Biochemist: The target is an Lrp/AsnC family transcriptional regulator from Burkholderia.

Target sequence: MKRLRDERYIQQDVAVVDPNKVGLPLTMLVLVQVERERVDLLDEFKRFLKSLPEVMQCYVVTGRADFVLMIAMRDIDHYEEFSTRVFRQHHNIRHFETMVVMSRVKVGLSLPIGCD

Starting nanobody, numbered sequentially along the chain: DVQLVESGGGLVQPGGSLRLSCAASGRTLSIAAIGWFRQAPGKEREFVVAIFLGGSTKDAVSLEGRFTISRDNAKNTVYLQINSLRPEDTAVYYCASQSLRRSGGAPRPESYGYWGQGTLVTVSS

A model of the two together, with the target as the first chain:
Amino acid sequence: MKRLRDERYIQQDVAVVDPNKVGLPLTMLVLVQVERERVDLLDEFKRFLKSLPEVMQCYVVTGRADFVLMIAMRDIDHYEEFSTRVFRQHHNIRHFETMVVMSRVKVGLSLPIGCD
Amino acid sequence: DVQLVESGGGLVQPGGSLRLSCAASGRTLSIAAIGWFRQAPGKEREFVVAIFLGGSTKDAVSLEGRFTISRDNAKNTVYLQINSLRPEDTAVYYCASQSLRRSGGAPRPESYGYWGQGTLVTVSS
């Protein structure tokens, strides 16, 4: 492990935190479709999403959606406020659909490196 | 399901005022926003204003305070106060609701899942 860090194979060390113990028990996935796919509008939206502490992960994807977000919430009232501020108030959002994570079956950044 | 019923429309003189009501029933706990739209004869449906569950609002029409939205949670009713009425305000006014998990931007009619039947406002000299 020390050699992997010294050779910059390891990009960073992070702690895996129990969301329930830090007051963020709700994890949600949000599929977002934008109305206009202009580069300037998309770049502006990406910068906005990057600035949001509630957004743990954000991906530009192929398929039925343009973005997939993983968000952490205190409760449903927090989600209502977040979705209003980020999606409903935003002119370029055609559609968003939110799924609540029922169970965290496997969560991590582990790669299946071949020394199993 | 959500049901929405508008009321309060009618004939008014220019410069007058009118208060429209949008009464919600059914699965009202699923409502994240109520929006008002209007459609004048021969025109497309136009976004007027929305109120969100947390109390914030969004206007799409620059009416300089002539259109004010408010909510009475005890009655599950949203109000649209229209002041200084003009002939151009003549339209059918609709209220509509957005759901909590599946929606879109408030100015977009397509982001609203449930609609009222509309109430006619006529401003005549």
């Amino acid at each position: 492990m020390k050699r992997l860090r010294d050779e910059r194979y390891i990009q960073q060390d992070v702690a895996v935190v129990d969301p329930n113990k830090v007051g963020l028990p709700l994890t949600m996935l949000v599929l977002v479709q934008v109305e206009r796919e202009r580069v300037d509008l998309l770049d502006e939206f990406k910068r906005f999403l990057k600035s949001l502490p509630e957004v743990m992960q954000c991906y530009v994807v192929t398929g039925r959606a343009d973005f997939v977000l993983m968000i952490a919430m205190r409760d449903i009232d927090h989600y209502e406020e977040f979705s209003t501020r980020v999606f409903r108030q935003h002119h370029n959002i055609r559609h968003f659909e939110t799924m609540v994570v029922m169970s965290r079956v496997k969560v991590g950044l582990s790669l299946p490196i071949g020394c199993d | 399901d959500v049901q929405l019923v508008e009321s309060g429309g009618g004939l008014v003189q220019p410069g007058g005022s009118l208060r429209l009501s949008c009464a919600a029933s059914g699965r009202t706990l699923s409502i994240a926003a109520i929006g008002w739209f209007r459609q004048a004869p021969g025109k497309e449906r136009e976004f007027v204003v929305a109120i969100f569950l947390g109390g914030s609002t969004k206007d799409a029409v620059s009416l300089e305070g002539r259109f004010t939205i408010s909510r009475d949670n005890a009655k599950n009713t949203v109000y649209l106060q229209i002041n200084s009425l003009r002939p151009e305000d003549t339209a059918v006014y609709y209220c509509a609701s957005q759901s909590l998990r599946r929606s879109g931007g408030a100015p977009r009619p397509e982001s609203y899942g449930y609609w009222g039947q509309g109430t006619l406002v006529t401003v005549s000299s």

Structural biologist: All structures and binding effects here are computed, not measured.

Biochemist: Does asparagine in place of the binder's Gly105 leave binding intact?

Structural biologist: Yes, and it is predicted to improve it. This CDR3 glycine makes a backbone-to-backbone hydrogen bond with the target's Ile93. Asparagine keeps that bond, adds another from its side chain to the Ile93 backbone, and rests against that residue. These gains apparently outweigh a lost contact between binder Lys58 and target Gln89. This mutant becomes the working design.

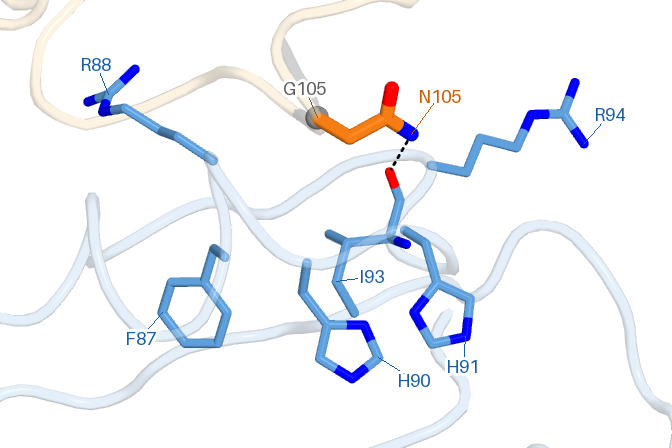
Asparagine (orange) in place of binder Gly105 (gray), with target residues including His90, His91 and Ile93 in blue. Only one of the repeated predictions is pictured each time, with dashes for its possible hydrogen bonds; the text goes by what most predictions agree on, which may be fewer bonds.

Biochemist: How does arginine in place of that new Asn105 alter the interaction?

Structural biologist: The predicted interaction is greatly diminished. The mutant has no reliable placement on the target, so the fate of the Ile93 contacts is unclear. A long, charged side chain may not fit where glycine and asparagine do. Asn105 stays.

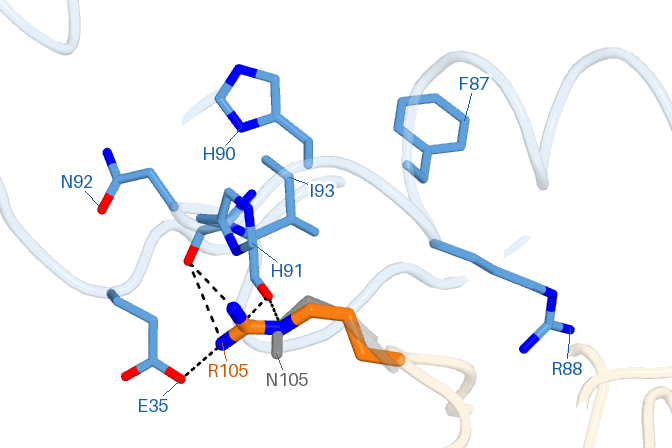
Arginine in place of binder Asn105, with target residues including Glu35, His91 and Ile93.

Biochemist: Is lysine in place of the binder's Arg102 worth it?

Structural biologist: Not for binding; little change is expected. This CDR3 arginine lies against the target's Glu97 and forms a salt bridge with it. Lysine keeps the packing without the bridge, suggesting that the bridge adds little. The working design keeps arginine.

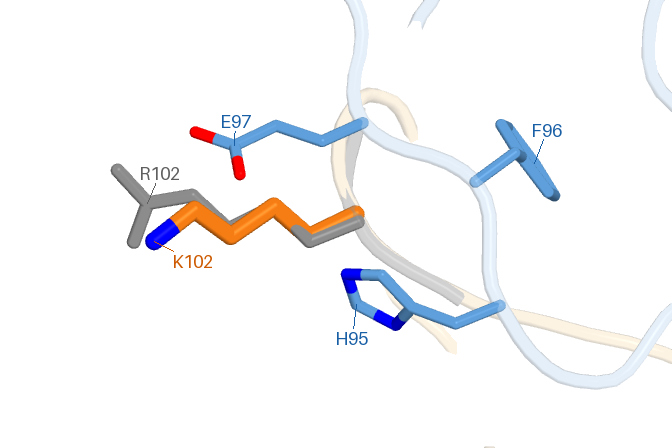
Lysine in place of binder Arg102, with target His95, Phe96 and Glu97.

Biochemist: With glutamine in place of Arg101, does the nanobody bind less or more avidly than the working design?

Structural biologist: About equally, by prediction. Either residue pairs its backbone with the target's Thr98 and also hydrogen-bonds to that backbone through its side chain. Positive charge seems dispensable at this CDR3 position, but the swap is not carried forward.

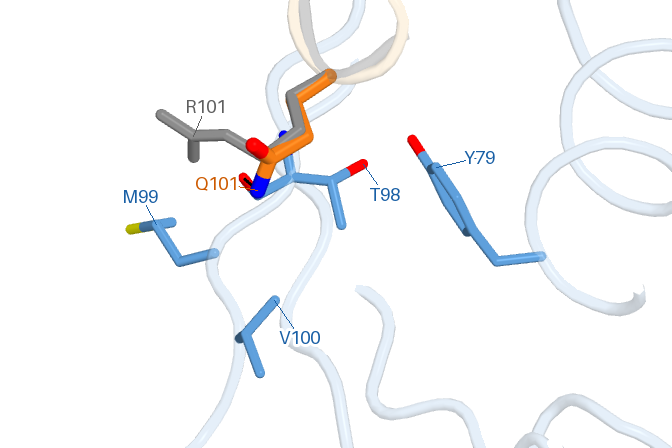
Glutamine in place of binder Arg101, with target Tyr79, Thr98, Met99 and Val100.

Biochemist: Is histidine in place of the binder's Ser103 deleterious to binding?

Structural biologist: Yes, severely so in the prediction. This CDR3 serine hydrogen-bonds to the target's Arg88, while its backbone bonds to target His95 and Phe96, and it sits against the latter. The histidine mutant gives no trustworthy arrangement to inspect. My inference is that a ring is too bulky where the chains approach so closely. Serine stays.

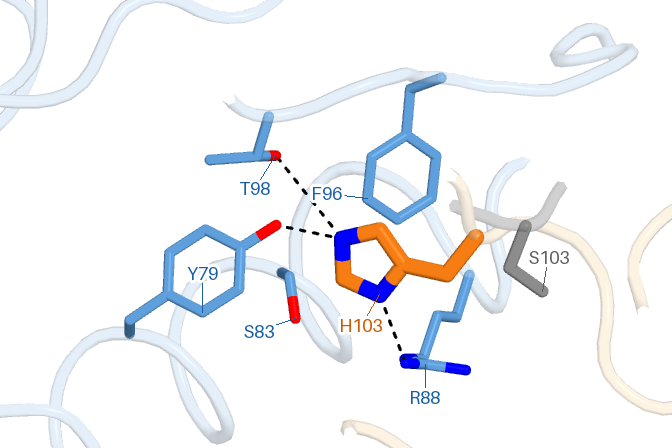
Histidine in place of binder Ser103, with target residues including Tyr79, Arg88 and Phe96.

Biochemist: Does binding survive asparagine in place of the binder's Ser99?

Structural biologist: It is predicted to be badly impaired. Ser99, also in CDR3, reaches the target only through a backbone hydrogen bond to Arg88, which asparagine could in principle keep. How the mutant docks is uncertain, and the contacts don't explain the loss. The swap is dropped.

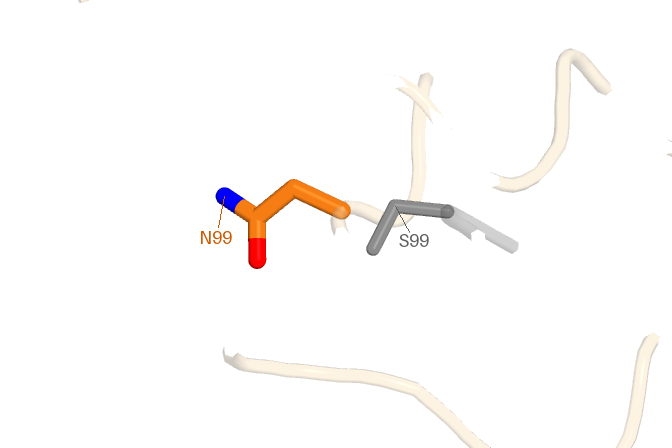
Asparagine in place of binder Ser99, with no target residue near enough to be drawn.

Biochemist: What does tryptophan in place of the binder's Arg108 do to the interaction?

Structural biologist: It diminishes the modelled interaction. This CDR3 arginine forms a salt bridge with target Glu35 and leans on target Arg94 despite their like charges. Tryptophan still touches Arg94 and removes the repulsion, but gives up the bridge, which seems to matter more. Arginine remains.

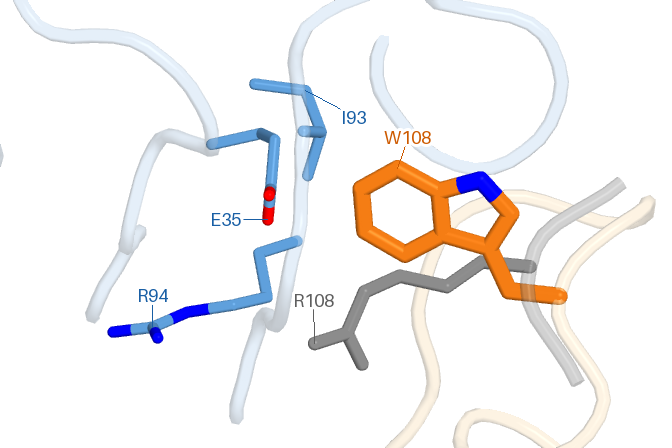
Tryptophan in place of binder Arg108, with target Glu35, Ile93 and Arg94.

Biochemist: Would leucine in place of the binder's Phe52 be worthwhile?

Structural biologist: Probably not; binding is predicted to fall sharply. This CDR2 ring lies against Thr84, Arg88 and Gln89 on a helical stretch of the target. With leucine, no dependable binding position emerges. It is hydrophobic too, but may lack the broad, flat face needed there. Phe52 is retained.

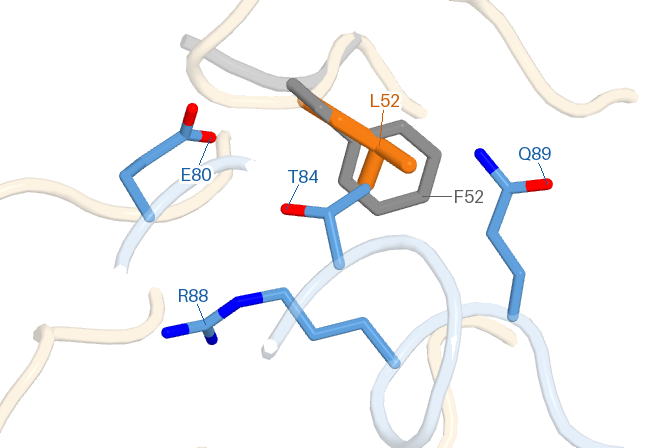
Leucine in place of binder Phe52, laid onto the earlier design's pose, with target Glu80, Thr84, Arg88 and Gln89.

Biochemist: And with methionine in place of that Phe52, is binding less or more avid?

Structural biologist: Far less avid, as computed. Again the docking is too uncertain to show what replaces the ring's contacts. Since both branched and flexible hydrophobic side chains fall short, aromatic size or shape probably matters. The working design is unchanged.

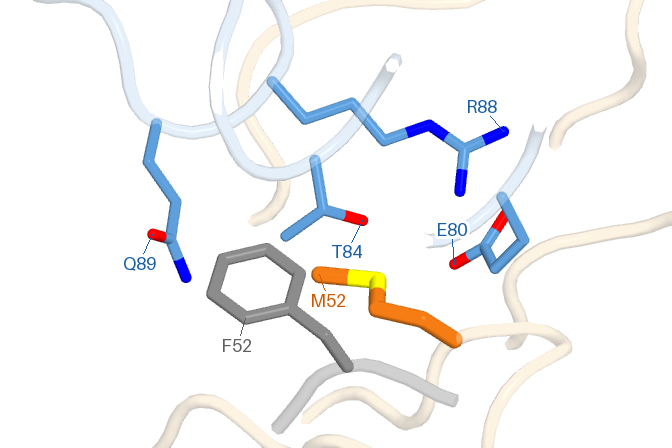
Methionine in place of binder Phe52, with target Glu80, Thr84, Arg88 and Gln89.

Biochemist: Is glycine in place of the binder's Ser103 deleterious?

Structural biologist: No; it is predicted to be highly advantageous. Glycine keeps the backbone pairing with target Phe96, although it loses the packing there and the bonds to target Arg88 and His95. Binder Asn105 now nestles against target His90 and His91, and its side chain bonds to the backbone of His91 instead of Ile93. Binder Leu100 loses its packing against target Tyr79.

Removing the side chain may let the loop settle better in a tight space, which would also fit the histidine result. Gly103 joins Asn105 in the working design.

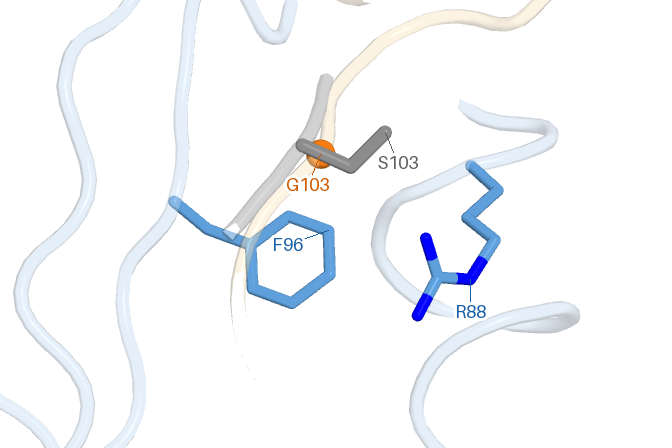
Glycine in place of binder Ser103, with target Arg88 and Phe96.

Biochemist: Does proline in place of the binder's Leu100 leave binding intact?

Structural biologist: No, it greatly impairs predicted binding. The backbone bonds to target Tyr79 and Arg88 persist, but leucine's contact with target Glu80 disappears, as does the bond from binder Asn105 to the target's His91 backbone. Proline may both remove useful surface and constrain CDR3 awkwardly. Leucine stays.

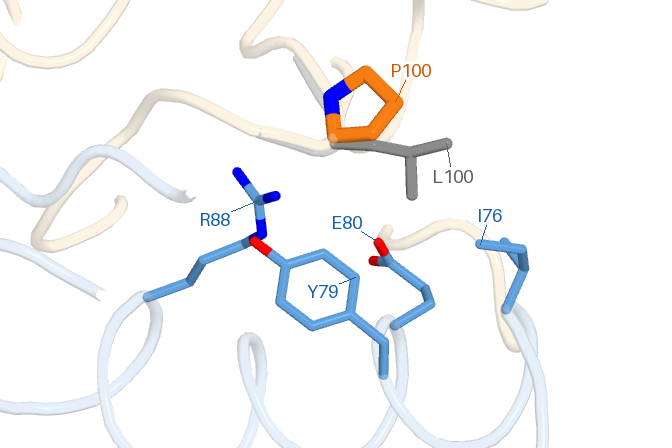
Proline in place of binder Leu100, with target Ile76, Tyr79, Glu80 and Arg88.

Biochemist: How does phenylalanine in place of the binder's Arg101 alter the interaction?

Structural biologist: The predicted interaction is enhanced. In the current working design, the arginine side chain makes a salt bridge with target Glu97 and a bond to the target's Thr98 backbone. Phenylalanine forfeits both, keeps the backbone pairing, and fits against target Ile76, Tyr79, Thr98 and Val100. Covering this largely hydrophobic patch plausibly supplies what arginine and glutamine do not.

Elsewhere, binder Gly103 gains a hydrogen bond to target His95, and binder Arg108 gains one to the target's Arg94 backbone. Phe101 is carried forward.

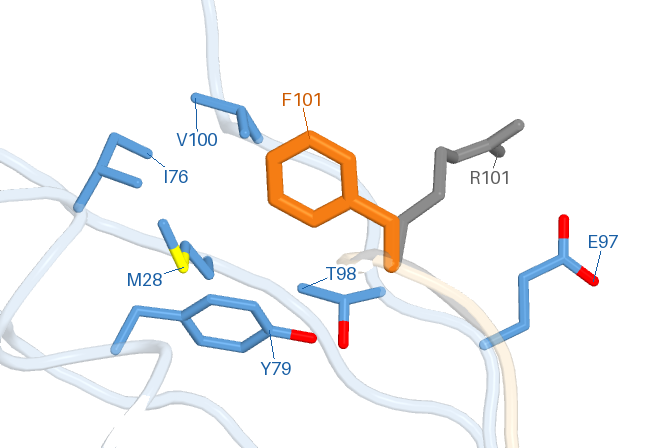
Phenylalanine in place of binder Arg101, with target residues including Ile76, Tyr79, Thr98 and Val100.

Biochemist: What about glutamine in place of the binder's Arg108? Worth it?

Structural biologist: Probably not; a large drop in binding is expected. Glutamine hydrogen-bonds to target Arg94 but loses the salt bridge to target Glu35. The nanobody shifts: its Asn105 gains bonds to the target backbone, while its Phe52 comes away from target Thr84, Arg88 and Gln89. Together with the tryptophan mutant, this suggests that the bridge is an important anchor. Arg108 is kept.

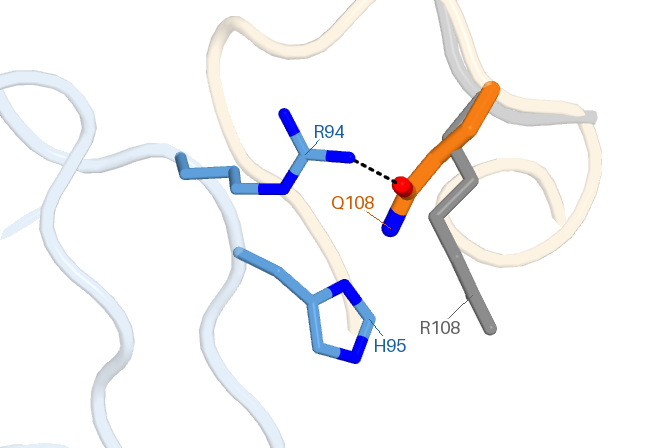
Glutamine in place of binder Arg108, with the old binder laid onto the new pose beside target Arg94 and His95.

Biochemist: With tyrosine in place of Lys58, does the nanobody bind less or more avidly?

Structural biologist: About equally avidly, in the prediction. This CDR2 lysine has no persistent target contact in the working design. Tyrosine reaches the target's Gln89, but that extra contact brings no clear benefit, so lysine remains.

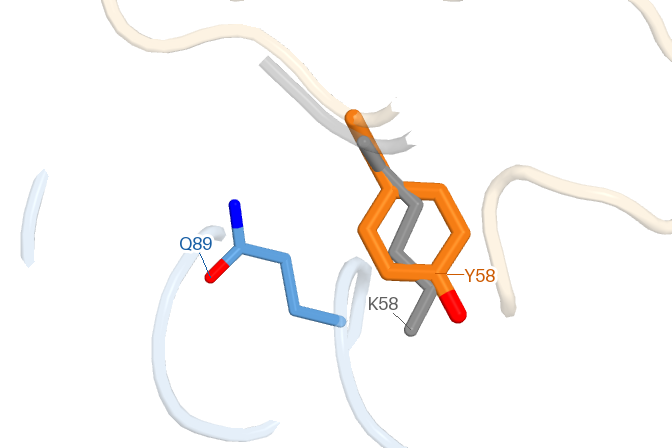
Tyrosine in place of binder Lys58, with target Gln89.

Biochemist: Is tyrosine in place of the binder's Ser56 deleterious?

Structural biologist: Yes, it is predicted to weaken binding. This CDR2 serine hydrogen-bonds to target Gln89, whereas tyrosine only rests against it. A small hydrogen-bonding partner seems to suit that amide better than a large ring. Serine stays.

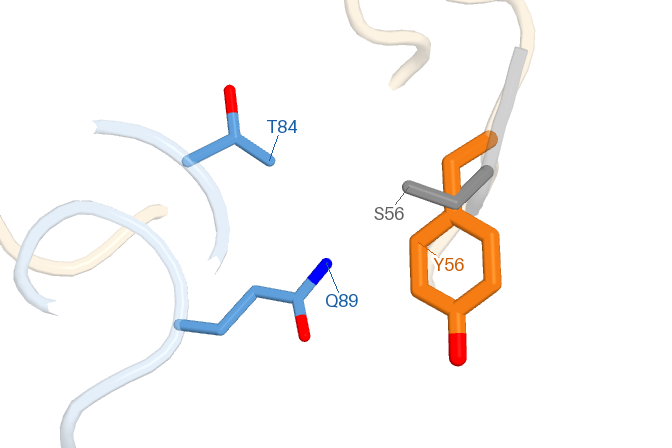
Tyrosine in place of binder Ser56, with target Thr84 and Gln89.

Biochemist: Which design comes out best overall?

Structural biologist: The one with phenylalanine in place of Arg101, glycine in place of Ser103 and asparagine in place of Gly105. It is predicted to bind far better than the starting nanobody, with a confidently modelled interface.

Final sequence: DVQLVESGGGLVQPGGSLRLSCAASGRTLSIAAIGWFRQAPGKEREFVVAIFLGGSTKDAVSLEGRFTISRDNAKNTVYLQINSLRPEDTAVYYCASQSLFRGGNAPRPESYGYWGQGTLVTVSS

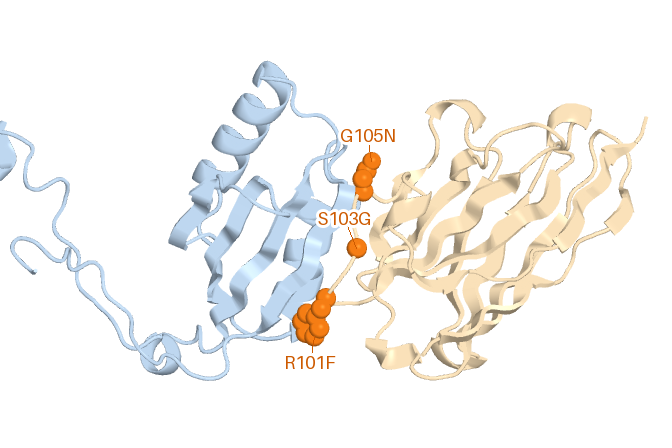
The whole final complex, with the target pale blue, the binder pale orange and the side chains that differ from the start as orange spheres.

Biochemist: So what does this target want from a binder?

Structural biologist: The predictions favor a CDR3 whose backbone pairs with the target's at Arg88, Ile93, Phe96 and Thr98. Along that binder loop, they favor leucine at 100, phenylalanine at 101 to cover the hydrophobic patch, glycine at 103, a compact amide at 105, and arginine at 108 to reach target Glu35. In CDR2, they favor phenylalanine at 52 against the helical surface and a small hydrogen-bonding residue at 56 facing target Gln89. Binder positions 58 and 102 look more tolerant, though each judgment rests on one swap.

On the binder, they argue against bulk at 56 or 103, arginine at 105, proline at 100, asparagine at 99, and giving up either the ring at 52 or the positive charge at 108.